Researcher: The target is a gluconate 2-dehydrogenase subunit 3 family protein from Reichenbachiella sp., possibly just one domain of it: MDRRDVIKSMSLALGYSLTPAALTTLLSSCVQKGTVDWSPVFLSADEAFAVEQLAEVFLPKTEIPGAKDVRAIAFLDAFISDIMKPADQDKFRLGLNHWIKKFEVRIDKSIAYATAEDFKADLKSYFDISKERQTEIKELLNTIEPGEETEEYFIYSFLFKVKNLAMFGFYASEEIGENVLSYLPIPENYQGCIPVEQIGNAWSL

The starting design is a 75-residue minibinder: GLPYEIIYRELNPDRPVNKTPEEVVALIRSPRARRIPVSPDREVLLVKDRGRHYFIAVRYDPDGNPARVAIQRLQ

This is the structural model for those sequences.
């Protein structure tokens, strides 16, 4: 029985006729991949979607715009492509690849079909940890020797890079409209005027 | 000079930009600038000029002229 025969049978069983447009909408809603509305230059389309969803967990839309509203990941993508040295691009790519692999294992589906709640739960799993583990990870990030990098090192480096660049993009978009602040440093040392309860330290979500 | 005023700031005084207002506007108008539209009157630019990269945040007036500019020489 092909797809058209199944559709006819369903229409007869329900006692009315389904238009092709209505049926297409029902089917399309169930299988639609996540996308972004901008053109990545470093990230793939699926990677861009995933990193943008991750950034929205860090900087959610409230009464003020979220990371998506200000195109924070479009900025991050361009920054990695145009500014970062190849070694730093490679480090970011390794962390991104490790993060996606673990995420897809956890949710048992492609990250392109992950929900907002999937991203929130995933980020919580990395940051809602004991104070002892938080200290160990901070130490790892600050003192690791070349060649000793672990999967955990790369993933946390990636997550903090996304948080920091997203915060810079958000801060820049909000401050250009009102004022130019003396606290717009080079992105790797960025400090913003964003409310602490929304983006606090690395472990507050 | 320019026929309009620009509110101009350099974000890192330790890395001077050393460009005239006309040169900064040329960077903003450069066809090689990577443009990230933020809102109808604001965008962020990454632009390479003579081997250096610049971050430029710009807000335009209703006529499309740069009215507020923040610039930082990167690297």
């Amino acid at each position: 029985m092909d797809r058209r025969d199944v559709i006819k049978s369903m229409s007869l069983a329900l006692g009315y006729s389904l238009t092709p447009a209505a049926l297409t909408t029902l089917l399309s809603s169930c299988v639609q991949k996540g996308t972004v509305d901008w053109s990545p230059v470093f990230l793939s389309a699926d990677e861009a979607f995933a990193v943008e969803q991750l950034a929205e967990v860090f900087l959610p839309k409230t009464e003020i715009p979220g990371a998506k509203d200000v195109r924070a990941i479009a900025f991050l993508d361009a920054f990695i492509s145009d500014i970062m040295k190849p070694a730093d691009q490679d480090k970011f790519r390794l962390g991104l690849n490790h993060w996606i692999k673990k995420f897809e294992v956890r949710i048992d589906k492609s990250i392109a079909y992950a929900t907002a709640e999937d991203f929130k739960a995933d980020l919580k799993s990395y940051f809602d940890i004991s104070k002892e583990r938080q200290t160990e990870i901070k130490e790892l990030l600050n003192t690791i020797e070349p060649g000793e990098e672990t999967e955990e090192y790369f993933i946390y480096s990636f997550l903090f890079k996304v948080k920091n660049l997203a915060m810079f993009g958000f801060y820049a978009s909000e401050e250009i409209g009102e004022n130019v602040l003396s606290y717009l440093p080079i992105p790797e040392n960025y400090q913003g005027c964003i409310p602490v309860e929304q983006i606090g330290n690395a472990w507050s979500l | 000079g320019l026929p309009y005023e620009i509110i101009y700031r350099e974000l890192n005084p330790d890395r001077p930009v050393n460009k005239t207002p006309e040169e900064v506007v040329a960077l903003i108008r450069s066809p090689r600038a990577r443009r990230i539209p933020v809102s109808p009157d604001r965008e962020v630019l990454l632009v390479k000029d003579r081997g250096r990269h610049y971050f430029i945040a710009v807000r335009y007036d209703p006529d499309g002229n740069p009215a507020r500019v923040a610039i930082q020489r990167l690297q």

Where do they meet?

Modeller: On a mostly helical patch of the target, with hydrophobic F75, A78, F79, I83, F168, A172 and I176 alongside acidic D82, E175 and E178. The binder's strands cover it with I36, L46, F55, A57 and L74. Every structure and effect here comes from a computed assessment of the interface, and none is measured. Each mutant is compared with the parent, the best design so far.

Researcher: How does R34F alter the way the binder recognises the target?

Modeller: Predicted recognition worsens. The binder's R34, on strand 2, lies against target V41 and A78 and forms a salt bridge with D82. Phenylalanine offers a greasy surface but no charge to pair with D82, and the mutant has no reliable docking position.

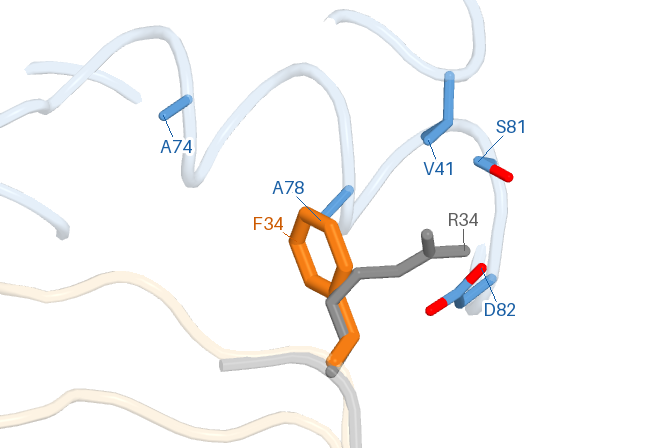
R34F overlaid on the parent's pose, with the old side chain gray, the new one orange, and target V41, A74, A78, S81 and D82 blue. Only one of the repeated predictions is pictured each time, with dashes for its possible hydrogen bonds; the text follows the consensus of the predictions, so the two can differ.

Researcher: Hypothetically, would R34D make binding worse or better?

Modeller: Worse, in the prediction, again without a trustworthy pose. Aspartate is shorter and would bring a negative charge near the target's D82. Both replacements remove the salt bridge, which suggests that it matters.

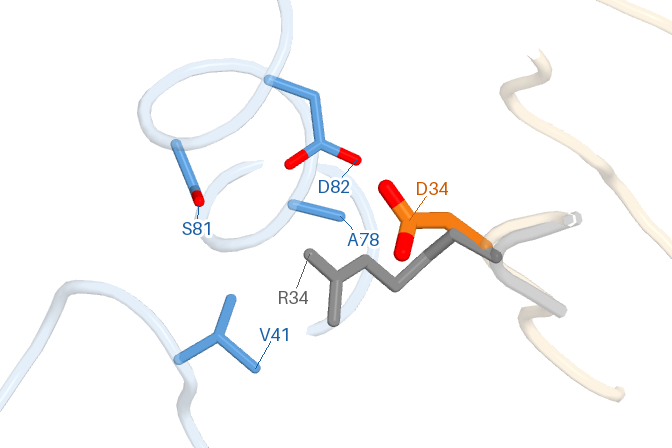
R34D overlaid on the parent's pose, beside target V41, A78, S81 and D82.

Researcher: Is binding enhanced by R9Y?

Modeller: No, it is predicted to diminish. The binder's R9 sits in a loop with no consistent target contact, yet tyrosine there leaves the docking uncertain. The contacts don't explain this.

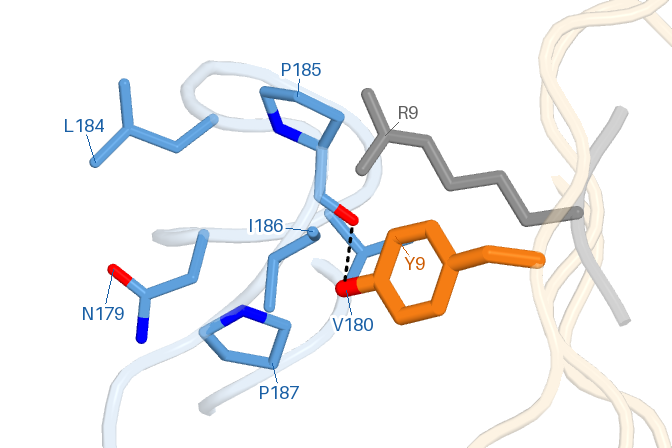
R9Y with target N179, V180, L184, P185, I186 and P187.

Researcher: How's binding affected by R42W?

Modeller: Negatively, as modelled. The binder's R42, on strand 3, rests against target G177, near acidic E175 and E178 in the sequence. A rigid, neutral indole may suit that edge less than a flexible cation, though no dependable pose emerges to check this.

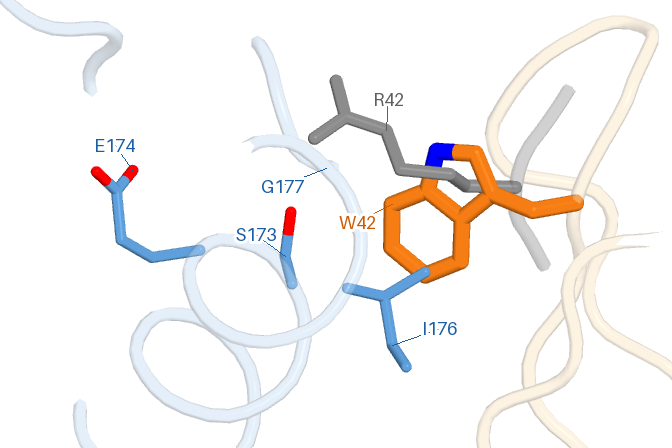
R42W with target S173, E174, I176 and G177.

Researcher: Could L46E cost the binder some of its grip?

Modeller: Yes, the predicted grip loosens, and the binder's placement becomes unclear. Its L46, on strand 3, nestles against target A78 and F79. Glutamate would put a charge on that hydrophobic surface, probably shedding water with nothing to compensate.

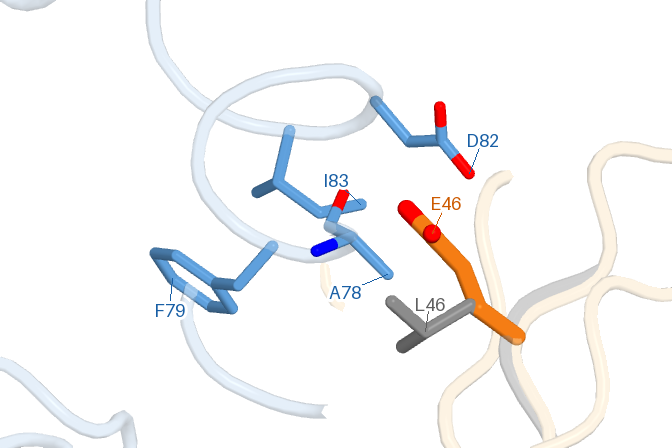
L46E overlaid on the parent's pose, beside target A78, F79, D82 and I83.

Researcher: Can I order R59E without worrying about losing binding?

Modeller: Predicted binding holds about steady, but with real doubt, because the mutant's pose is unreliable. The binder's R59, on strand 4, only grazes target I176, G177 and E178, which may be why reversing its charge changes little. The parent stays as it is.

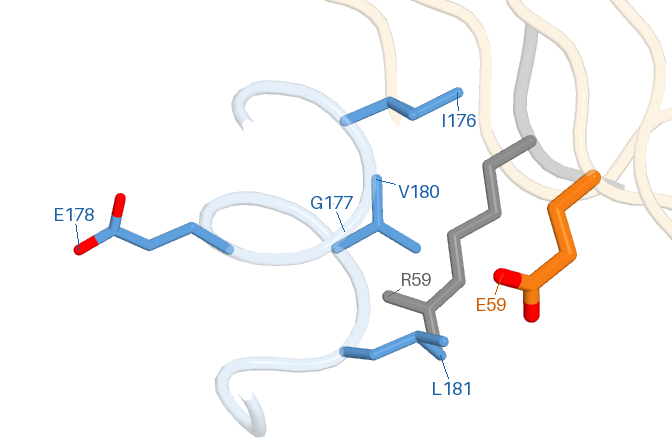
R59E with target I176, G177, E178, V180 and L181.

Researcher: What does P37Q do to recognition?

Modeller: It worsens in the model. The binder's P37, on strand 2, just brushes target R71. Glutamine is more flexible and can form hydrogen bonds, but the mutant finds no convincing pose. So faint an original contact hardly accounts for that.

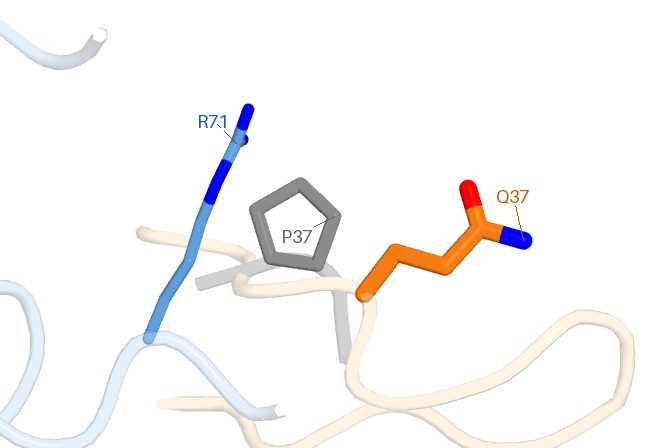
P37Q with target R71.

Researcher: And would P37I be worse or better?

Modeller: Worse, by prediction, with the docking again unresolved. Isoleucine is hydrophobic and usually comfortable in strands, so the polarity of glutamine is unlikely to be the whole story. Proline may help set the local backbone shape in this parent.

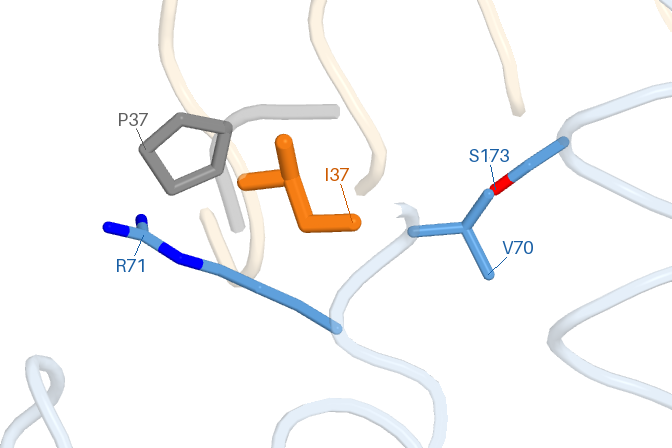
P37I with target V70, R71 and S173.

Researcher: Does H53I enhance binding?

Modeller: No, expected binding diminishes. The binder's H53, on strand 4, hydrogen-bonds to the backbone of target D82 and leans on I83. Isoleucine could supply packing, but its side chain cannot hydrogen-bond, a plausible reason why no clear pose remains.

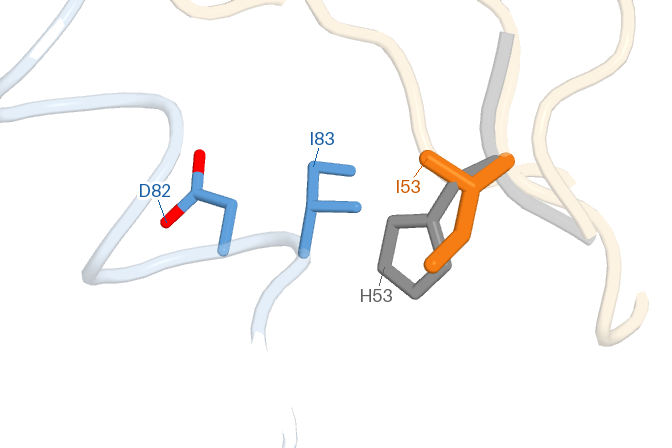
H53I overlaid on the parent's pose, beside target D82 and I83.

Researcher: How's binding affected by R9K?

Modeller: Positively, and the predicted gain is large. Where arginine had no lasting partner, the binder's K9 lies against target E175 and forms a salt bridge with it. Binder V38 also picks up target R71, while binder R42 leaves G177. Arginine is positive too, so charge alone is not enough; lysine's shorter reach and compact tip may fit better, and tyrosine could not form this ion pair. R9K becomes the parent.

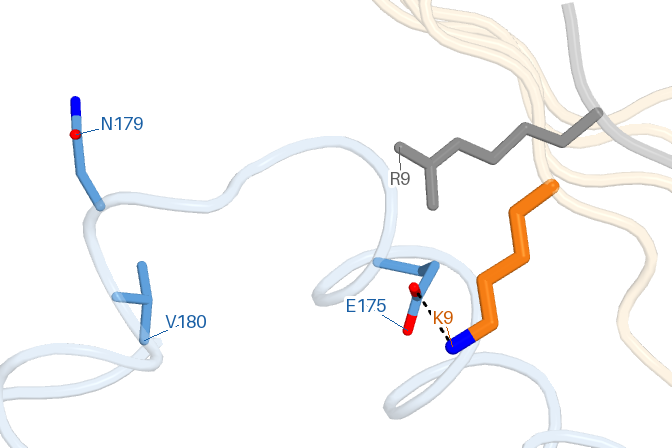
R9K with target E175, N179 and V180.

Researcher: Could V44M loosen the grip?

Modeller: No, the modelled grip tightens greatly. The binder's V44, on strand 3, scarcely reaches target F75, whereas methionine settles against the ring. Its longer, flexible, nonpolar chain seems to fill a gap. Elsewhere, binder I7 gains contact with target E175, and binder I36 with A78. The binder's R68 moves its hydrogen bond from the backbone of E175 to that of G177, and its V38 loses R71. The parent is now R9K+V44M.

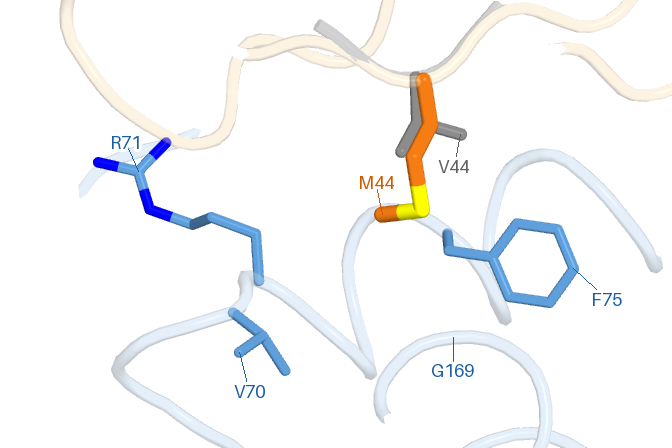
V44M with target V70, R71, F75 and G169.

Researcher: Can I order V69H without risking binding?

Modeller: No, binding is predicted to drop. Valine and histidine at this spot on the binder's strand 5 both merely skim target I176. Binder V38 regains target R71, but binder I7 leaves E175, and two hydrogen bonds disappear: the binder's P37 backbone to R71, and its R59 to the I176 backbone. The cost looks indirect, perhaps from a shift in how the sheet sits.

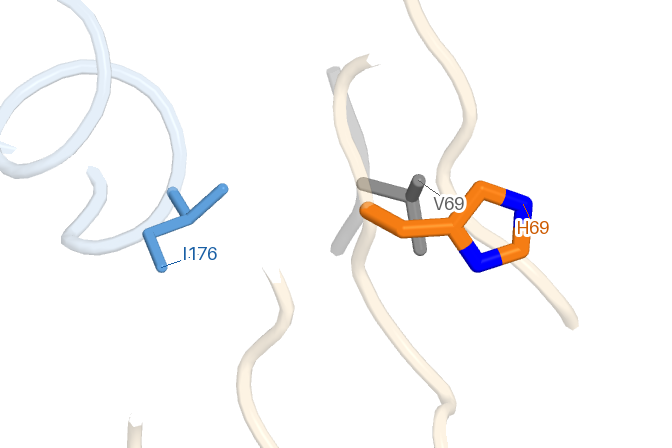
V69H with target I176.

Researcher: How does A70P alter recognition?

Modeller: Computed recognition worsens. The binder's A70, also on strand 5, hardly meets target E175 and I176, while proline presses against both. Binder V38 and M44 also gain target R71. However, binder I7 loses E175, binder Q75 stops packing against I83, and binder R68 switches back from the G177 backbone to that of E175. Proline lacks a backbone NH and may distort the strand, outweighing the closer local contact.

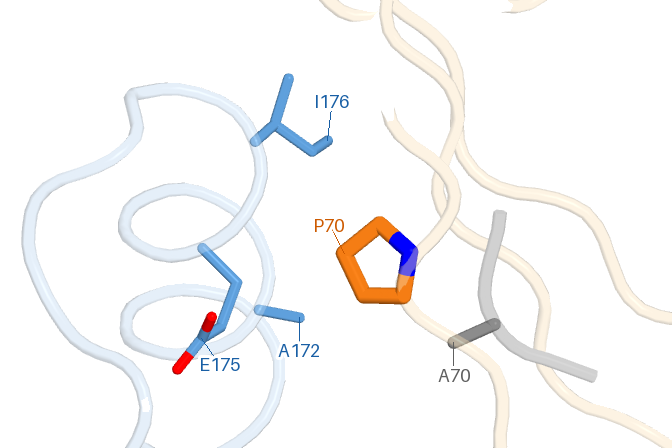
A70P with target A172, E175 and I176.

Researcher: Hypothetically, would P37R be worse or better?

Modeller: Neither, the prediction says. The binder's P37 backbone hydrogen-bonds to target R71, while arginine keeps only a glancing contact. That bond therefore seems dispensable, as does proline in this parent. Glutamine and isoleucine went into the starting design, so the different outcome could reflect either the side chain or the background. P37 is kept.

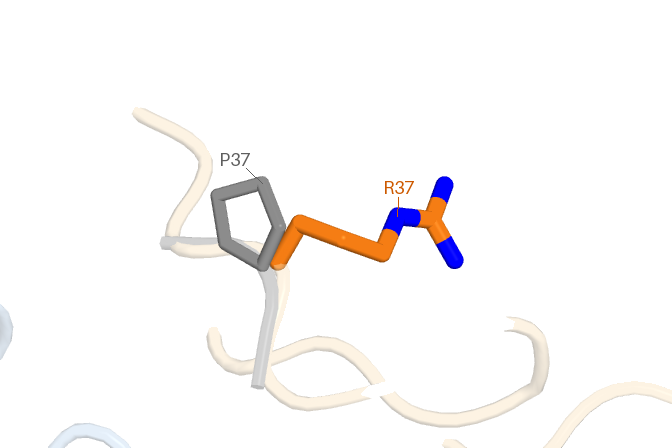
P37R, with no target residue close enough to be drawn.

Researcher: Is binding enhanced by Q72M?

Modeller: No, modelled binding diminishes. The binder's Q72, on strand 5, lies against target F168. Methionine keeps that contact and adds L184, but binder I7 loses target E175 and binder R59 loses its hydrogen bond to the I176 backbone. The added hydrophobic contact apparently doesn't repay those losses.

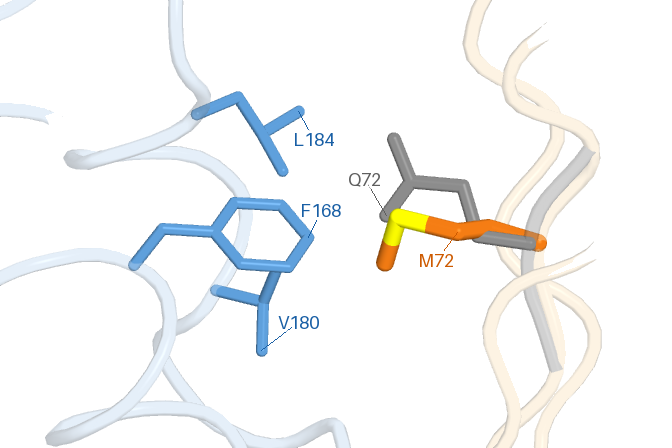
Q72M with the parent laid onto the mutant's pose, beside target F168, V180 and L184.

Researcher: Which design comes out best overall?

Modeller: R9K+V44M, predicted to be far better than the start, with a confidently modelled interface: GLPYEIIYKELNPDRPVNKTPEEVVALIRSPRARRIPVSPDREMLLVKDRGRHYFIAVRYDPDGNPARVAIQRLQ

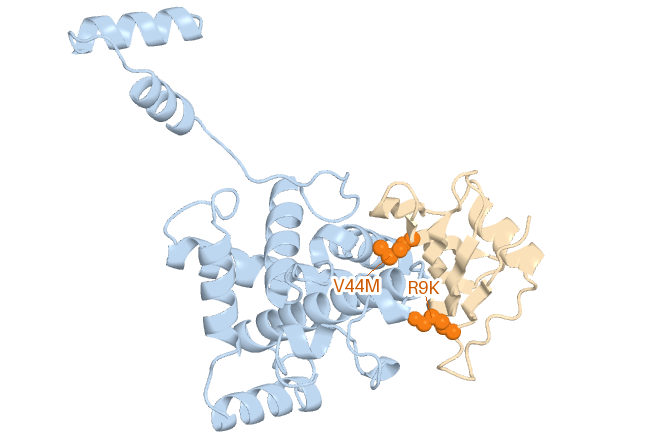
The whole final complex, with the target pale blue, the binder pale orange and the changed side chains, K9 and M44, as orange spheres.

Researcher: So what does this target want from a binder?

Modeller: The predictions favor a nonpolar centre with well-placed positive charges around it. The binder's I36, M44 and F55 cover target F75, with methionine's reach preferred to valine's at 44. Its L46 and L74 cover F79 and I83, and its A57 meets A172 and I176. At the edges, the binder does best with lysine at 9 for target E175 and arginine at 34 for D82. Histidine at 53 is also preferred to isoleucine, although it retains only its I83 contact in the final model.

The predictions argue against an acid at binder position 46, removing the positive charge at 34, and aromatics at 9 or 42. Position 37 is safest left as proline. They also disfavor histidine at 69, proline at 70 and methionine at 72. All three cost the binder's I7 its contact with target E175, even though two add local packing, so a new contact is best judged by what the rest of the interface keeps.